Scientist: The target is an SCP2 domain-containing protein from Moraxellaceae: MAKFLTQDWFTQVNDLTTKAGDLKLPPVIKNLSINLNVTGADGNVSASFYDGVIHQGAKDGALTTLSLDDETLRKVFLERDMGYAMQAFMEGKIRVEGDMGQLMSIQTATPSAEQTQLFKDILAITEI

The starting binder is a nanobody: EVQLVESGGGLVQAGGSLRLSCVASGIKYPLKSVAWYRQPPGNERDWVATIHLDKIDYADSVKGRFTVSRDNAKNTLYLQMNSLEPEDTATYYCWDDITDIWGQGTLVTVSS

The predicted pose of the binder on its target:
Amino acid sequence: MAKFLTQDWFTQVNDLTTKAGDLKLPPVIKNLSINLNVTGADGNVSASFYDGVIHQGAKDGALTTLSLDDETLRKVFLERDMGYAMQAFMEGKIRVEGDMGQLMSIQTATPSAEQTQLFKDILAITEI
Amino acid sequence: EVQLVESGGGLVQAGGSLRLSCVASGIKYPLKSVAWYRQPPGNERDWVATIHLDKIDYADSVKGRFTVSRDNAKNTLYLQMNSLEPEDTATYYCWDDITDIWGQGTLVTVSS
Repeated sequence: MAKFLTQDWFTQVNDLTTKAGDLKLPPVIKNLSINLNVTGADGNVSASFYDGVIHQGAKDGALTTLSLDDETLRKVFLERDMGYAMQAFMEGKIRVEGDMGQLMSIQTATPSAEQTQLFKDILAITEI
Repeated sequence: EVQLVESGGGLVQAGGSLRLSCVASGIKYPLKSVAWYRQPPGNERDWVATIHLDKIDYADSVKGRFTVSRDNAKNTLYLQMNSLEPEDTATYYCWDDITDIWGQGTLVTVSS
């Protein structure tokens, strides 16, 4: 198991993503391109979400940038707590730059079965 | 390799309480995404309660009466059932979402 957002964690996530292959993403998810500026006790982390998965580092030309702390990202990404996500946005814990339509698309998106299985595999190797 | 084993079922009078346990073996990580379901006699399996990381959700029919909890030191999921009613009669199953493994079930019978 690997601690969330560490180099080892991103390495294992990348290996799982490669193993999963074609995620059969619906167009609304395939079109998401979001950079994440994550602050935390162990320093800052740059990540991105595109092609239906999380990647280490920022993506050039991403449509939206979110700035949030690691605890908030854990609740939104790992716990998938949309109520918490809405509250965090309203409280200013999530700062958004760029295309707000990306966030509206996330709320209505249904992940593929392949993307759901990849998430479960990521959860299994993640130290909380 | 992963197994889930429920226990704690039995016969109880209406208004009574039972505590169900589900012991997981062969899992190499703490329980992260787990649930209780129940199947009334002759009916479909119904969702009862879920723990996903720190988030807990209940079916409307059991809110306020049932409490789900876990002890990751023992790899055990619990269901405390209070104020039992005859309609709670069912075989209760635990389920691990990550592995998609079900337990064998434990029968709860609530008499009037």

How does it sit?

Colleague: Numbering runs sequentially along each chain, not by an antibody scheme. In CDR1, Y29 rests on target A124, and K32 hydrogen-bonds to the target backbone at L123, A124 and T126. In CDR2, H52 and L53 meet target L78 and E79, while D54 forms a salt bridge with target R74. In CDR3, D97 pairs with target K120, and I98 lies against target L123 and A124. All structures and outcomes here are computed, with no experimental confirmation.

Scientist: What happens to binding in the first trial, Y29F+K55Y+I98H?

Colleague: It likely drops sharply. Y29 and I98 lay against target A124, and K55 only grazed target D81. The variant cannot be placed reliably, and no single replacement can be blamed.

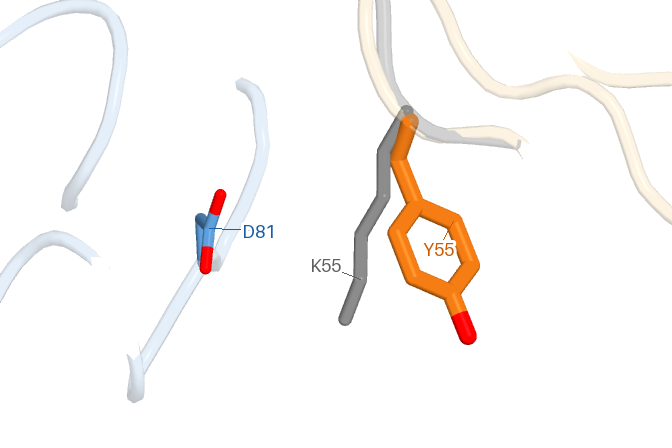
K55Y overlaid on the earlier pose near target D81, with the old side chain gray, the new one orange and target residues blue. Here and below, any dashes link polar atoms that lie close in one sampled model; the text follows the consensus of the predictions, so the two can differ.

Scientist: What would you expect H52L to do to binding?

Colleague: Probably strengthen it greatly, making this the current lead. Leucine gives up histidine's hydrogen bond to the target's L78 backbone but stays against target E79. Binder D54 and K55 gain contacts with that glutamate, and Y29 reaches target M1. A nonpolar side chain may let the loop settle better.

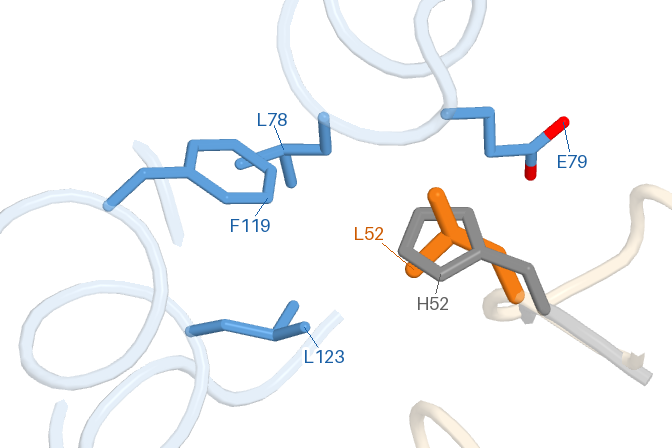
H52L with target L78, E79, F119 and L123.

Scientist: Which way does affinity move with D54P?

Colleague: Steeply downward, in the prediction. Aspartate paired with target R74 and made a backbone hydrogen bond to target E79. No dependable pose emerges with proline, which lacks a backbone NH and may distort the loop.

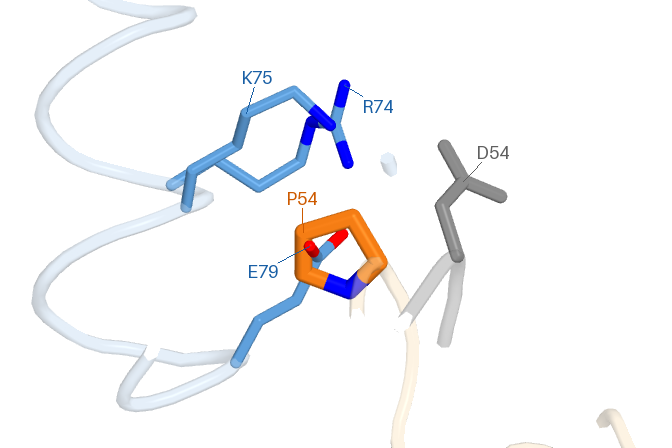
D54P on the earlier pose, with target R74, K75 and E79.

Scientist: Is L53K+K55W+D97E an improvement or a regression?

Colleague: A large predicted regression. L53 touched target L78, E79 and L123, K55 lay on target E79 and D81, and D97 paired with target K120. Putting a charge among leucines could be costly, but the placement is uncertain and the effects cannot be separated.

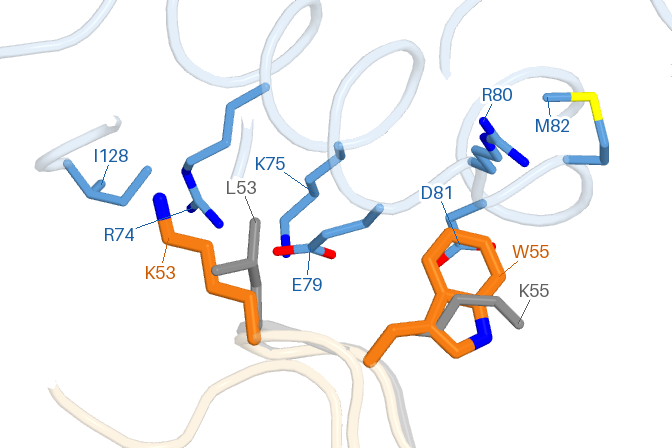
L53K+K55W on the earlier pose, with target R74, E79, D81 and I128.

Scientist: What happens to binding with L52I?

Colleague: It likely stays put, so leucine remains. Both isomers rest against target E79, suggesting this position tolerates either branching pattern.

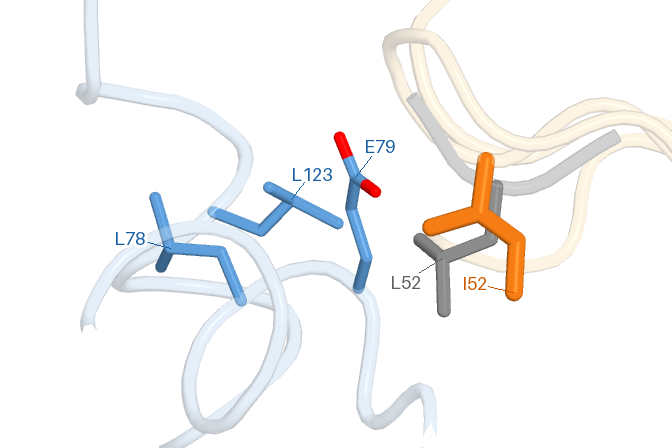
L52I with target L78, E79 and L123.

Scientist: What would you expect from L52Y+D54P+I98K?

Colleague: Probably much weaker binding. The old residues touched target R74, E79, L123 and A124, while the new ones cannot be located with confidence. D54P was damaging alone and may be explanation enough.

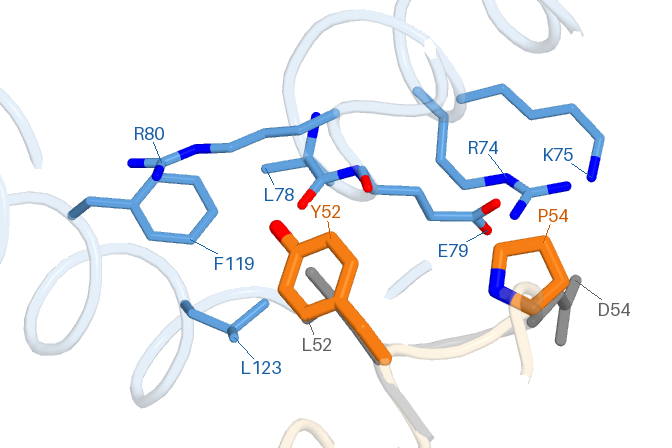
L52Y+D54P on the earlier pose, with target R74, L78, E79 and L123.

Scientist: Where does affinity go with D54Y?

Colleague: Upward, as modelled, and Y54 joins L52 in the current lead. Tyrosine trades the salt bridge for packing against target R74 and I128, keeping the backbone bond to target E79. Removing a negative charge beside that glutamate plausibly helps.

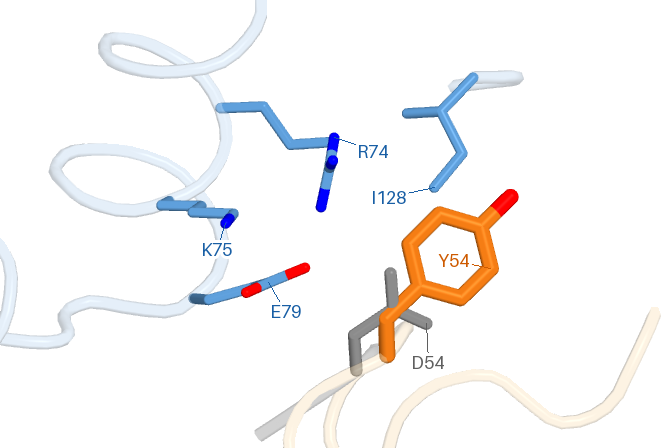
D54Y with target R74, K75, E79 and I128.

Scientist: How does Y29R+P30G+L53I compare with the current lead?

Colleague: It is predicted to be far worse. Binder position 29 still touches target A124, and position 30 has no lasting contact either way. Isoleucine keeps target I128 and gains a backbone bond to E79, but loses leucine's packing on target L78, E79 and L123. That looks suspect, though this trial does not isolate it.

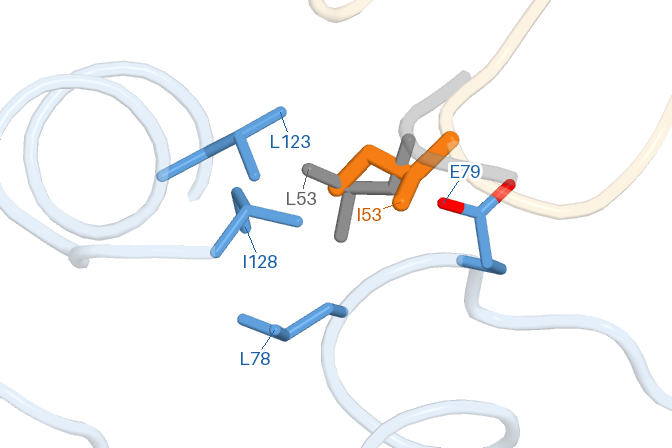
L53I, one of the three replacements, with target L78, E79, L123 and I128.

Scientist: What happens with L53I alone?

Colleague: Binding likely falls sharply. Isoleucine touches target L78 and I128 but misses L123. Binder Y54 shifts from target I128 toward K75 and E79, and binder K55 leaves target E79 and D81. Branching next to the backbone seems to disturb the loop here.

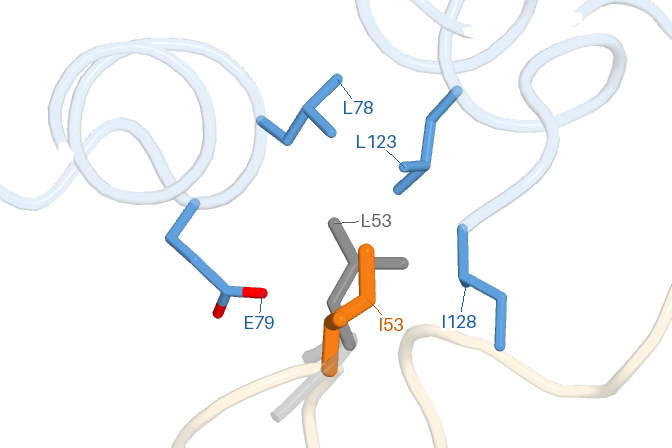
L53I with target L78, E79, L123 and I128.

Scientist: What should Y29R+P30G+Y54T do to binding?

Colleague: Probably strengthen it, and all three enter the current lead. Threonine hydrogen-bonds to target R74 and E79 while keeping the backbone bond. R29 touches target M1 as well as A124, G30 makes no steady contact, and binder L52 gains target L123. A neutral hydroxyl plausibly suits a spot between opposite charges, but the credit belongs to the set.

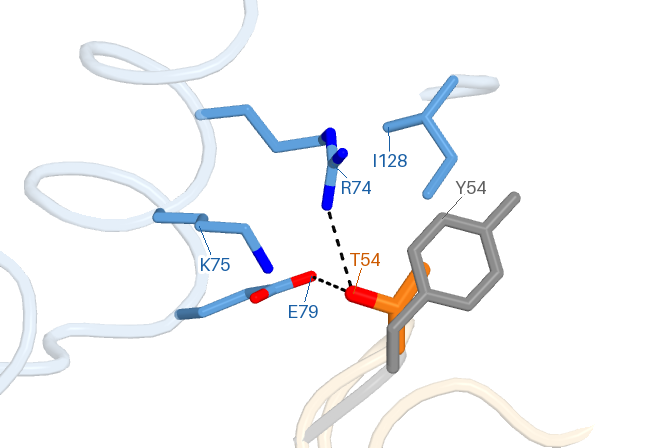
Y54T with target R74, K75, E79 and I128.

Scientist: Which direction does affinity take with L52Y?

Colleague: Downward, by prediction. Tyrosine keeps leucine's partners and adds hydrogen bonds to target R80 and the L78 backbone. However, binder T54 loses its bond to target R74 and its backbone bond to E79, and binder R29 leaves target M1. The ring may gain its contacts at the expense of others.

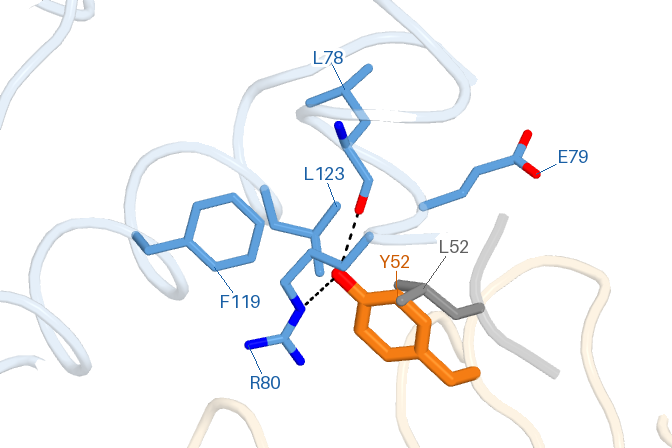
L52Y with target L78, E79, R80 and L123.

Scientist: Is L53R a step forward or back?

Colleague: A long step back in predicted binding. Leucine nestled among target L78, E79, L123 and I128. Arginine yields no trustworthy pose, perhaps because this largely nonpolar site poorly accommodates a long, charged side chain.

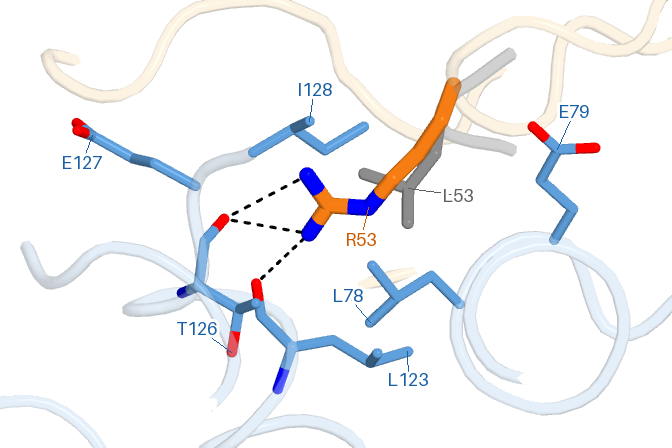
L53R on the earlier pose, with target L78, E79, L123 and I128.

Scientist: What happens to binding with L53V?

Colleague: It likely goes down. Valine keeps target E79 and I128 but appears too short for L78 and L123. Binder L52 also loses target L123, so being nonpolar seems insufficient at 53.

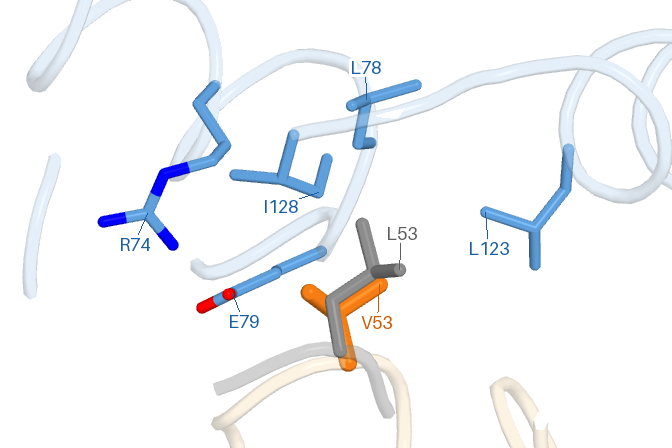
L53V with target L78, E79, L123 and I128.

Scientist: And what would you expect of L53T?

Colleague: Probably a large weakening. Threonine adds a hydrogen bond to target E79 but, like valine, loses target L78 and L123. The two are similar in shape, so polarity may be an extra cost.

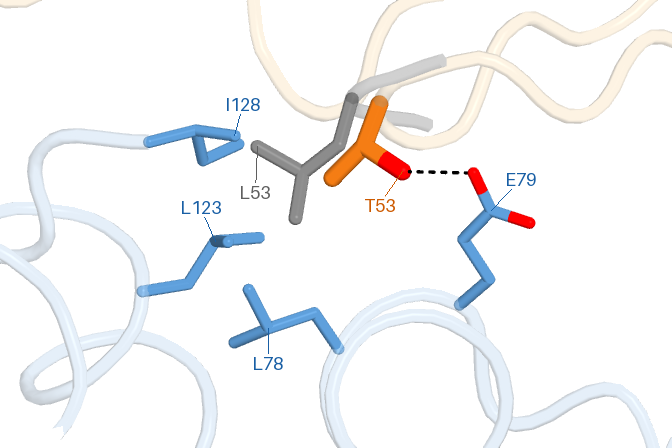
L53T with target L78, E79, L123 and I128.

Scientist: Which way does affinity move with T54V?

Colleague: Downward, in the model. The backbone bond to target E79 survives, but the side-chain bonds to target R74 and E79 vanish. Valine puts a methyl where threonine has a hydroxyl, which suggests that the hydroxyl matters.

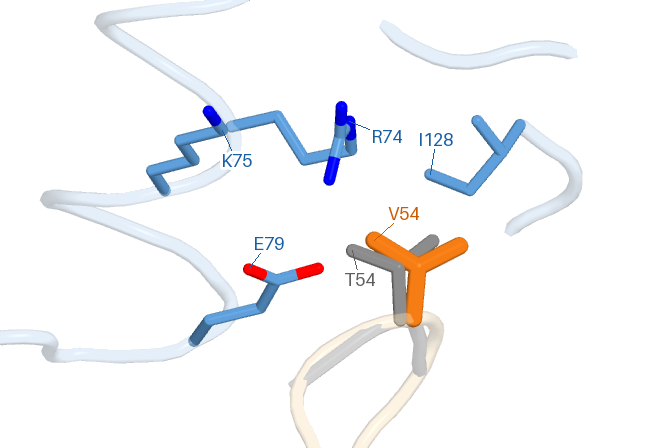
T54V with target R74, K75, E79 and I128.

Scientist: Is R29M+K32G+T54G an improvement or a regression?

Colleague: A severe regression, as computed. It replaces the arginine lying on target M1 and A124, and removes the side chains bonding to the target's backbone and to its R74 and E79. Glycines may also loosen the loops, but with no reliable pose the cause stays open.

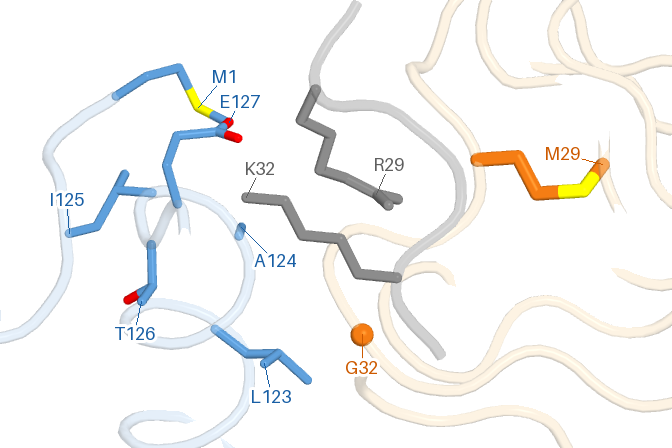
K32G+R29M on the earlier pose, with target M1, L123, A124 and T126.

Scientist: What happens to binding with L52H?

Colleague: It likely drops a great deal. Histidine regains its bond to the target's L78 backbone but loses target L123. Binder R29, L53 and T54 lose target M1, I128 and R74, respectively. As with tyrosine, a polar ring here appears to unsettle the rest.

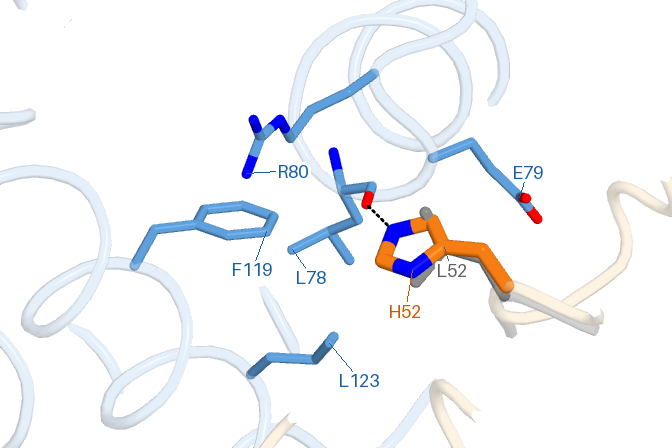
L52H with target L78, E79, R80 and L123.

Scientist: What would K55H do, if anything?

Colleague: Probably nothing, so lysine stays. Both lie against target E79 and D81, and histidine's added hydrogen bond to D81 brings no evident benefit.

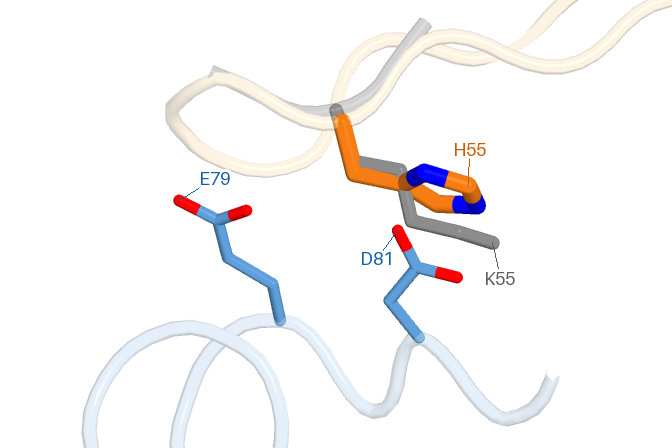
K55H with target E79 and D81.

Scientist: Where does affinity move with R29H?

Colleague: It is expected to hold about level, and arginine is kept. Histidine retains target A124 but not M1, and binder L52 loses target L123. Neither lost contact seems essential.

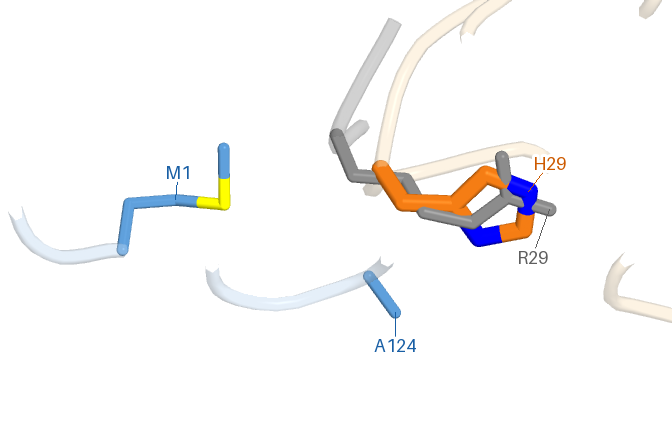
R29H with target M1 and A124.

Scientist: Which design is best overall?

Colleague: The one carrying Y29R+P30G+H52L+D54T, which has a confidently modelled interface and is predicted to bind far better than the start: EVQLVESGGGLVQAGGSLRLSCVASGIKRGLKSVAWYRQPPGNERDWVATILLTKIDYADSVKGRFTVSRDNAKNTLYLQMNSLEPEDTATYYCWDDITDIWGQGTLVTVSS

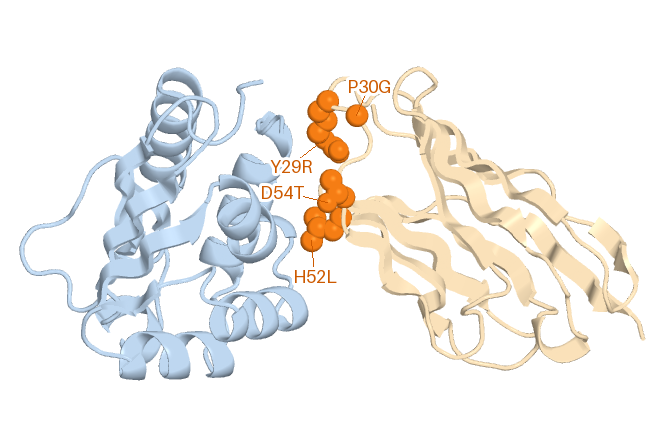
The final complex, with the target pale blue, the binder pale orange and side chains that differ from the start as orange spheres.

Scientist: What does this target want from a binder?

Colleague: The predictions favor a closely fitted CDR2. Position 53 prefers leucine, spanning target L78, E79, L123 and I128, over every alternative tried. Position 52 does best with leucine or isoleucine against target E79. At 54 they favor a neutral residue that engages target R74 and keeps the backbone bond to E79, as threonine and tyrosine do.

Binder K32 holds the target backbone around L123 to T126, D97 pairs with target K120, and I98 covers target L123 and A124. None of these was replaced alone, so their importance is inferred. Binder positions 29 and 55 are more forgiving, each accepting histidine.

The predictions argue against polar rings at 52, beta-branched or positively charged residues at 53, and proline or a negative charge at 54. They also suggest that an extra hydrogen bond is a poor trade when it costs the surrounding contacts.